Designing an antibody against a RelE/ParE family toxin

The target is a type II toxin-antitoxin system RelE/ParE family toxin from Acidobacteriota: MRRLFLLTPEAKSDLEQILLDIAEDSPDTAERLRQEFYEGLQSLGRLPGIGHYHDELLSRKYRFWNFYSYVVAYVWEARPIQVISVVHGARDLAVFFNLRVGQDT

The starting antibody Fv, numbered sequentially along each chain: VH: EVQLVESGGGLVQPGGSLRLSCAASGFNLRFAHNSWVRQAPGKGLEWVATISAFGGNTYYLDSVKGRFTISRDSSKNTLYLQMNSLRAEDTAVYYCAPLPFKDNDYWGQGTLVTVSS VL: DIQMTQSPSSLSASVGDRVTITCKASQNISQNLAWYQQKPGKAPKTLIYLANSLETGVPSRFSGSGSGTDFTLTISSLQPEDFATYFCLQTESFPFTFGQGTKVEIK

Predicted starting complex, target first:
Amino acid sequence: MRRLFLLTPEAKSDLEQILLDIAEDSPDTAERLRQEFYEGLQSLGRLPGIGHYHDELLSRKYRFWNFYSYVVAYVWEARPIQVISVVHGARDLAVFFNLRVGQDT
Amino acid sequence: EVQLVESGGGLVQPGGSLRLSCAASGFNLRFAHNSWVRQAPGKGLEWVATISAFGGNTYYLDSVKGRFTISRDSSKNTLYLQMNSLRAEDTAVYYCAPLPFKDNDYWGQGTLVTVSS
Amino acid sequence: DIQMTQSPSSLSASVGDRVTITCKASQNISQNLAWYQQKPGKAPKTLIYLANSLETGVPSRFSGSGSGTDFTLTISSLQPEDFATYFCLQTESFPFTFGQGTKVEIK
């Protein structure tokens, strides 16, 4: 029906790499997580204000939503919402986002 | 058919505790943002707490923060609200509501919590 | 916190009337607003999400409009099953907040 989210090319690449890594151990788990992620993003698009801010990482143009151990960043006032990254929470998030978005004044 | 059934309400003294449950059938609670919304007798609606879809992000009304805990057991498809240090102003019907999602936007029928000496 | 003010608090109307209910936000909430209907003794149900998107199964006589601070729910031709209390909810930022409600009664 109405798609309430979109993934940037970079976010799509993030997701595919995550799923490939998981699929090496369990292709069934990777496929299940792909479906759950898309359902979760659709729910996020219906209620964009559910995500939280990380002022130390990005400006308030962006909000963050946790999907299991992954951190999802998105432009929350865009319609549809625009997902810019999917990254494991154990990574150096400050370095990751600085490279992805650069300086966001 | 989608159903949400709340339970665990009752009469309790100030300072007491209750645990509310919301059992879902016909859809998976994990796919929705799950909330508790309350309504004092004869009054309007007040949002209490939310747990985000798939994640563990939780959000609370300031007046209940530190006293109430929202949680979800995905294996039982059940949402919980643990309420501690209850006060008279917590008296209300408590609804379990997945916030709007297409065909799964059903609220439960509510469970009454009465906090009275 | 964002305050939501509904108008009117109540109204009386006849079947077939056009009914307009407004919500005003204390600050810009973009389109992060939902409308709910509640009948006596029943749980609320969603009518509109994201200000103007009609929920599945809701009759087309219901419509929502507005952005920023001023929002309107319109019932184009009131039906007997529409006598209820209506609430708006802002979802721009936590804490999410409801309007006080508008009771629509039989004239």

All structures and binding effects here are computed, not measured.

1. How does light L50Y, in CDR-L2, rate as a change to binding? Result: Neutral, most likely. Leucine rests against target Pro48, while the longer tyrosine reaches target Arg2 and Leu4. Other contacts come and go, including the loss of heavy Arg30's salt bridge to target Glu36. The starting design remains the parent.

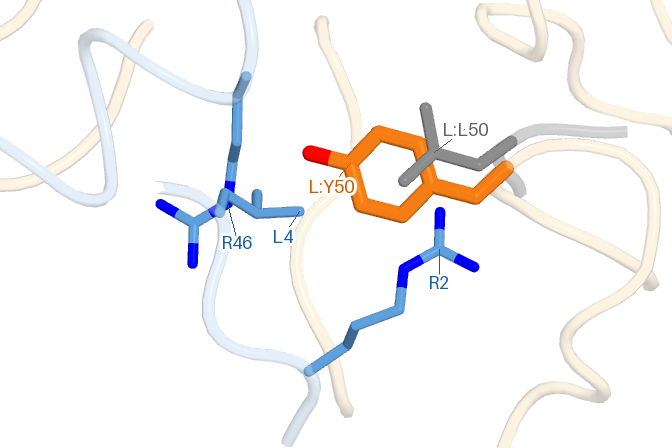
Light L50Y near target Arg2, Leu4 and Arg46, with the old binder overlaid on the new pose, the old side chain gray, the new one orange and target residues blue. The close-ups each come from a single predicted structure, whose polar contacts are dashed; some don't hold up in repeat predictions, and the text doesn't count them.

2. Is light Y49F+F94M affinity-enhancing, affinity-reducing or neutral? Result: Predicted to be neutral. Framework position 49 keeps its ring against target Arg46 and adds target Leu4, while methionine in CDR-L3 only grazes target Ile50, which phenylalanine covers. Gain and loss may cancel. Neither change is kept.

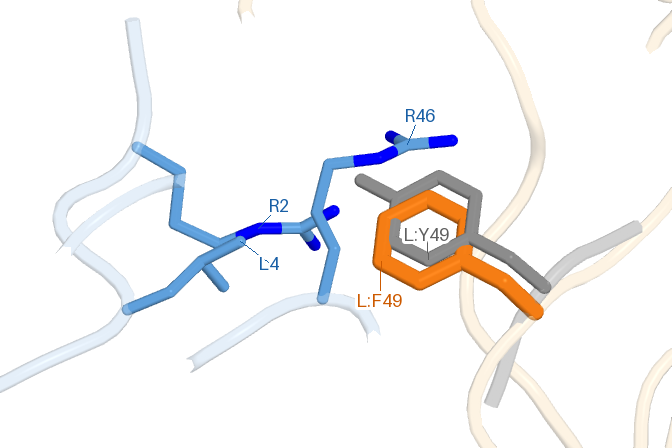
Light Y49F with target Arg2, Leu4 and Arg46.

3. If heavy H33F + light E92Q is introduced, is binding predicted to drop? Result: No, it is predicted to rise. In CDR-H1, phenylalanine gives up histidine's hydrogen bond to the target Ser43 backbone and its contact with target Leu47, but adds the hydrophobic target residues Leu44 and Trp65. In CDR-L3, glutamine keeps the contacts with target Arg63 and Trp76 while removing a negative charge near target Glu77. Either change could be responsible, and the pair becomes the parent.

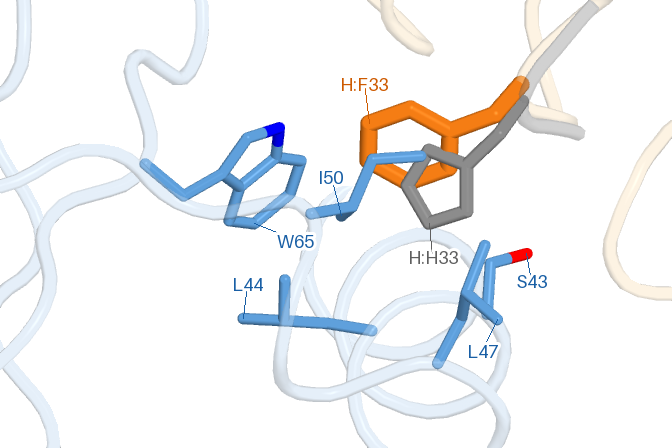
Heavy H33F with target Ser43, Leu44, Leu47, Ile50 and Trp65.

4. Does heavy K102E, in CDR-H3, improve complementarity with the target? Result: No, predicted binding worsens sharply. Lysine lightly brushes target Met1, Glu39, Gln42 and Arg46. Glutamate makes a backbone hydrogen bond to that arginine, but reversing the charge near the target's acidic Glu39 plausibly costs more. Lysine stays.

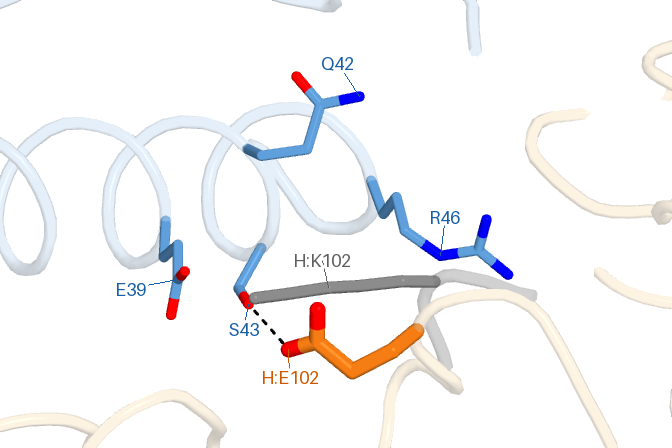
Heavy K102E with target Glu39, Gln42, Ser43 and Arg46.

5. Does heavy F33W + light L50W leave binding increased, decreased or unchanged? Result: Greatly decreased, by prediction. The complex cannot be modelled reliably, so the new contacts are unknown. Both parent residues already lie against the target, and tryptophan may be too bulky at either site. The pair is dropped.

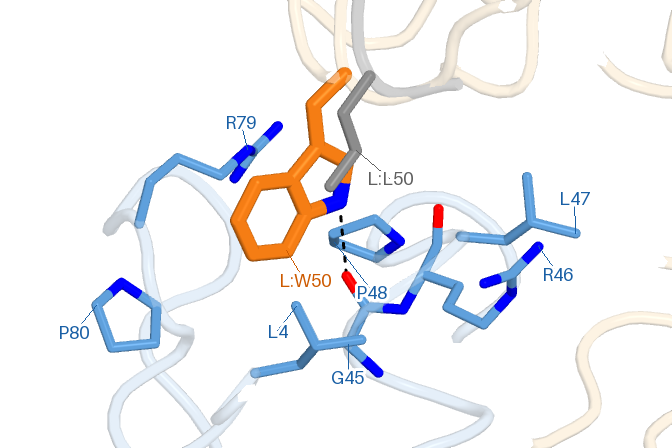
Light L50W with target Leu4, Arg46, Pro48 and Arg79.

6. Is heavy P100R + light E55D tolerated without loss of affinity? Result: Yes, with predicted affinity about level. In CDR-H3, proline meets target Ser43, Arg46 and Leu47, whereas arginine only skims the first two. Neighboring heavy Phe101 picks up target Gln42, and the shorter acid in CDR-L2 preserves the salt bridge to target Arg46. The parent is retained.

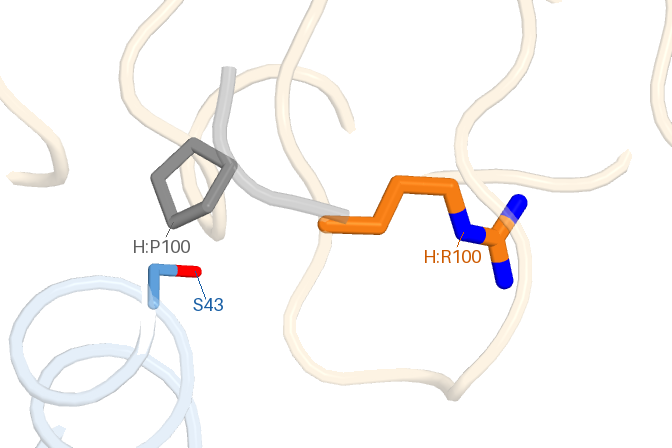
Heavy P100R near target Ser43, with the old binder overlaid on the new pose.

7. How does light L50V rate as a change to binding? Result: Harmful, most likely. Valine still meets target Arg46 and Pro48 but loses leucine's contact with target Arg2. The shorter, branched side chain may fill this spot less well, so leucine stays.

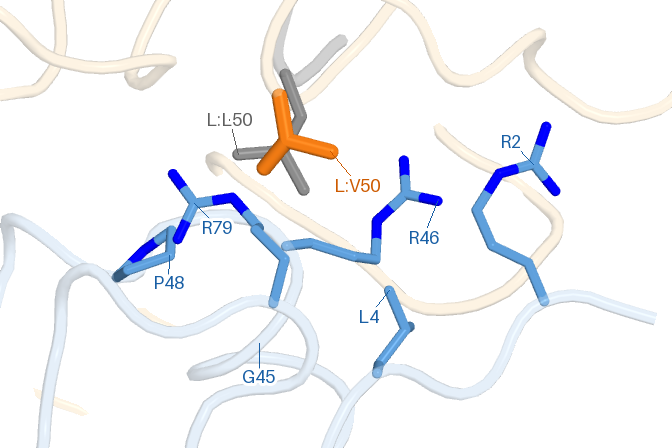
Light L50V with target Arg2, Arg46 and Pro48.

8. Is heavy D103S, in CDR-H3, affinity-enhancing, affinity-reducing or neutral? Result: Neutral in the prediction. Neither aspartate nor serine makes lasting contact with the target, which probably explains why the lost charge matters little. The change is not kept.

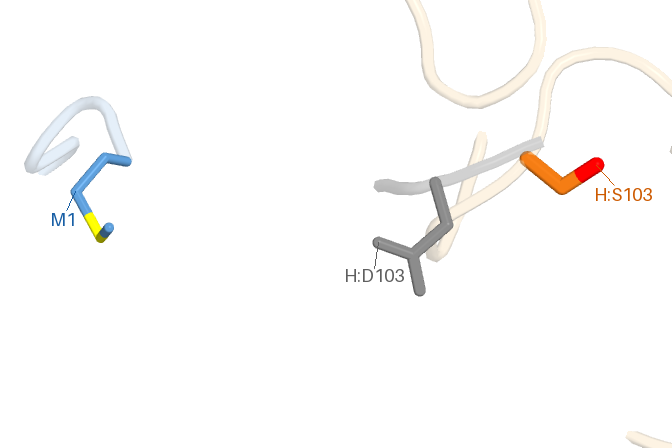
Heavy D103S with target Met1.

9. If heavy F33D is introduced, is binding expected to drop? Result: Yes, it is predicted to drop. Aspartate retains target Ile50 but loses target Ser43, Leu44 and Trp65. Heavy Ala53 also loses its backbone hydrogen bond to that tryptophan, though heavy Gly55 gains one to target Asn66. A small, charged group seems ill suited to this largely hydrophobic patch. Phenylalanine stays.

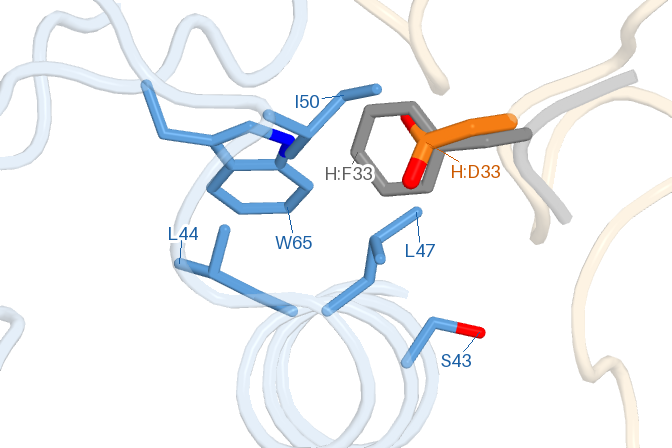
Heavy F33D with target Ser43, Leu44, Ile50 and Trp65.

10. Does heavy F31N, in CDR-H1, improve complementarity with the target? Result: Yes, predicted binding improves. Phenylalanine lies against target Glu36, with a backbone hydrogen bond to target Ser43. Asparagine instead hydrogen-bonds to target Glu39, while heavy Arg30 settles against target Tyr68 and heavy Lys102 against target Glu39. A polar amide likely suits this acidic helix face better than a hydrophobic ring. This design becomes the parent.

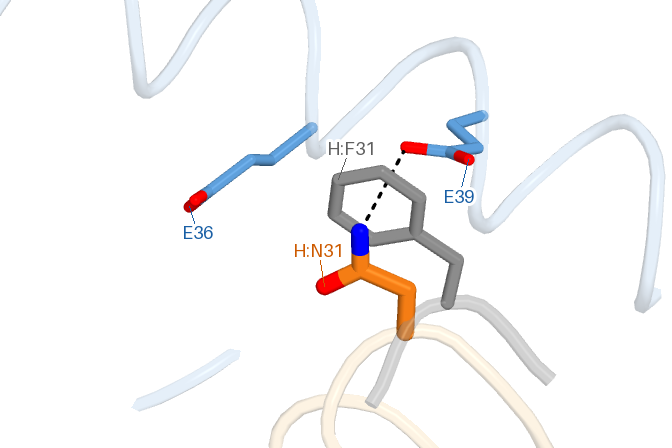
Heavy F31N with target Glu36 and Glu39.

11. Does heavy F54D, in CDR-H2, leave binding increased, decreased or unchanged? Result: Predicted binding is greatly decreased. The ring nestles among target Glu36, Gly40, Trp65, Phe67 and Tyr68, whereas aspartate touches only target Asn66. Heavy Arg30's salt bridge to target Glu36 also disappears. The change probably empties an aromatic pocket and brings like charges together, and it is discarded.

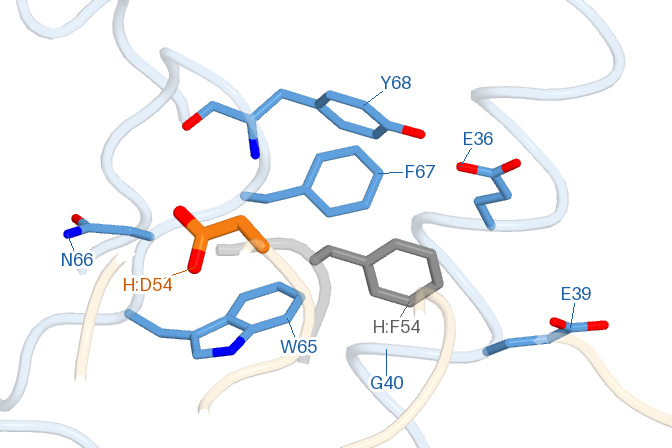
Heavy F54D with target Glu36, Gly40, Trp65, Asn66, Phe67 and Tyr68.

12. Is light F96L, in CDR-L3, tolerated without loss of affinity? Result: No, predicted affinity falls steeply. Phenylalanine covers target Leu47 and Ile50, but leucine holds no stable contact, and heavy Phe33, Phe101 and Lys102 each lose an interaction. Hydrophobicity alone seems insufficient without the ring's reach. The parent stands.

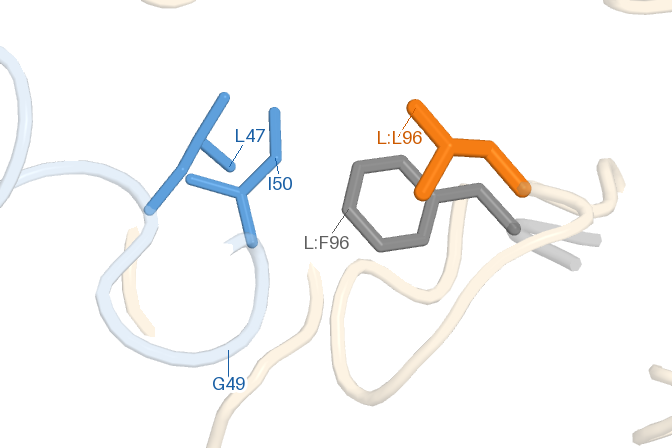
Light F96L with target Leu47, Gly49 and Ile50.

13. How does heavy N31L rate as a change to binding? Result: Very harmful, most likely. Leucine gives up the hydrogen bond to target Glu39 and takes up the contacts phenylalanine makes in step 10. Heavy Arg30 and Phe54 also lose interactions with target Tyr68. Both hydrophobic residues fare worse than asparagine, supporting a polar preference here. Asparagine stays.

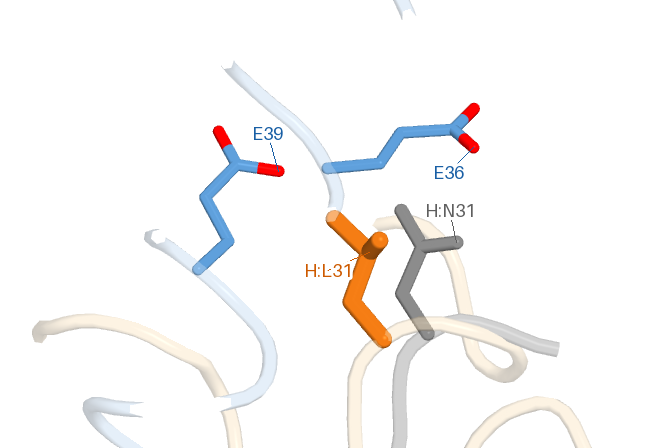
Heavy N31L with target Glu36 and Glu39.

14. Is heavy P100A affinity-enhancing, affinity-reducing or neutral? Result: Predicted to be affinity-enhancing. Alanine keeps only target Leu47 of proline's partners, and light Leu50 loses target Arg2. However, heavy Lys102 gains contact with target Gln42 and a backbone hydrogen bond to target Ser43. A small residue may let the loop settle in a way that neither proline nor the arginine of step 6 allows. This design becomes the parent.

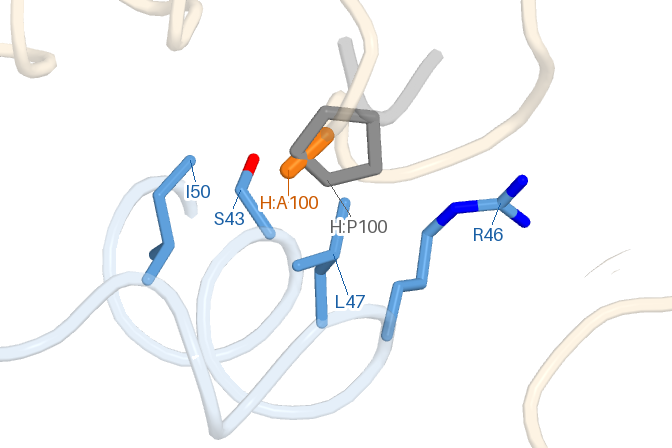
Heavy P100A with target Ser43, Arg46, Leu47 and Ile50.

15. If light S53N is introduced in CDR-L2, is binding predicted to drop? Result: No, it is expected to stay about level. Serine only brushes target Arg2 and asparagine makes no persistent contact, so little seems to be at stake. Serine stays.

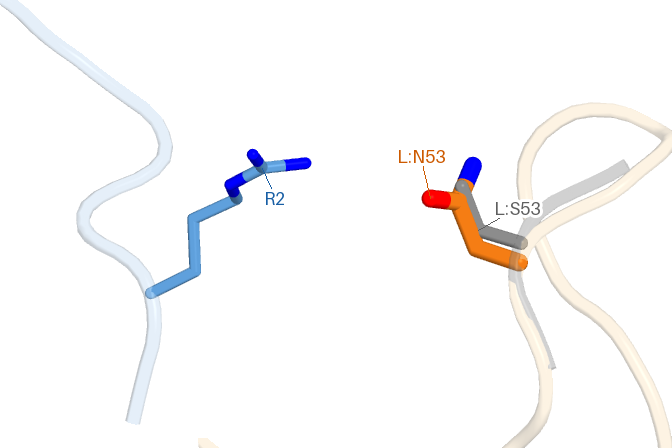
Light S53N with target Arg2.

16. Does heavy F101T + light L50D improve complementarity with the target? Result: No, predicted binding worsens. Threonine in CDR-H3 preserves the backbone hydrogen bond to target Arg46. Aspartate forms a salt bridge with target Arg79 but abandons leucine's contacts with target Arg46 and Pro48. That trade may be unfavorable, though losing the heavy-chain ring could also be responsible. Neither change is kept.

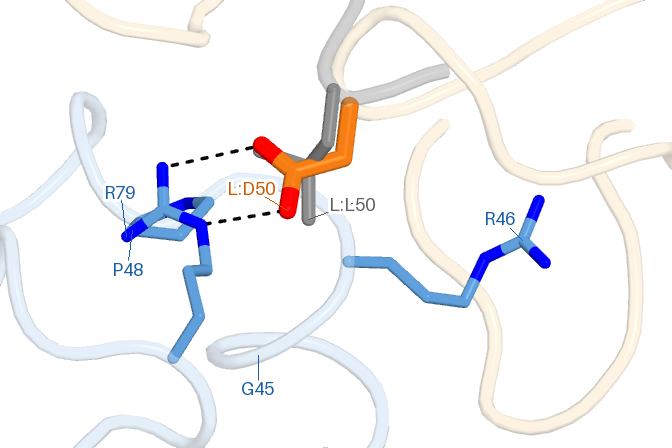
Light L50D with target Arg46, Pro48 and Arg79.

The best design comes from step 14. It carries heavy F31N+H33F+P100A and light E92Q, and is predicted to bind far better than the starting antibody: VH: EVQLVESGGGLVQPGGSLRLSCAASGFNLRNAFNSWVRQAPGKGLEWVATISAFGGNTYYLDSVKGRFTISRDSSKNTLYLQMNSLRAEDTAVYYCAPLAFKDNDYWGQGTLVTVSS VL: DIQMTQSPSSLSASVGDRVTITCKASQNISQNLAWYQQKPGKAPKTLIYLANSLETGVPSRFSGSGSGTDFTLTISSLQPEDFATYFCLQTQSFPFTFGQGTKVEIK

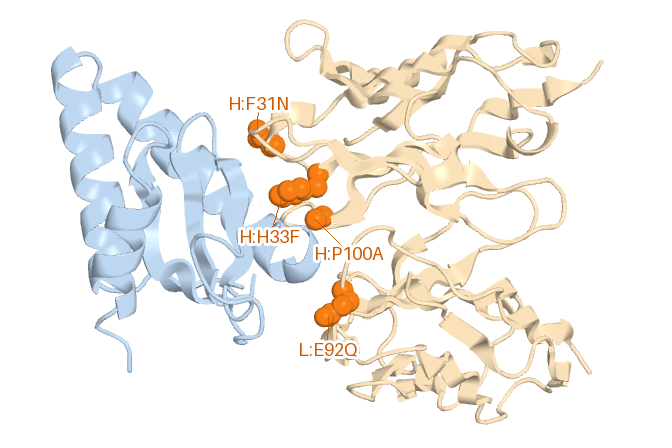
The final complex, with the target pale blue, the binder pale orange and side chains that differ from the start as orange spheres.

What does this target want from a binder? The predictions favor phenylalanine at three hydrophobic sites: heavy 54 among target Trp65, Phe67 and Tyr68, heavy 33 against target Leu44, Ile50 and Trp65, and light 96 over target Leu47 and Ile50. Near target Glu39, they favor a hydrogen-bonding asparagine at heavy 31 and a positive lysine at heavy 102, with a small alanine at heavy 100 in the same loop as that lysine. Leucine serves well at light 50. The final model also has salt bridges from heavy Arg30 to target Glu36 and from light Glu55 to target Arg46. Neutral glutamine at light 92 may help, but it is never tested alone.

The predictions argue against acids at heavy 33, 54 and 102, hydrophobic residues at heavy 31, smaller side chains at light 50 and 96, and tryptophan at heavy 33 and light 50 together. The changes tried at heavy 103 and light 53 make little predicted difference.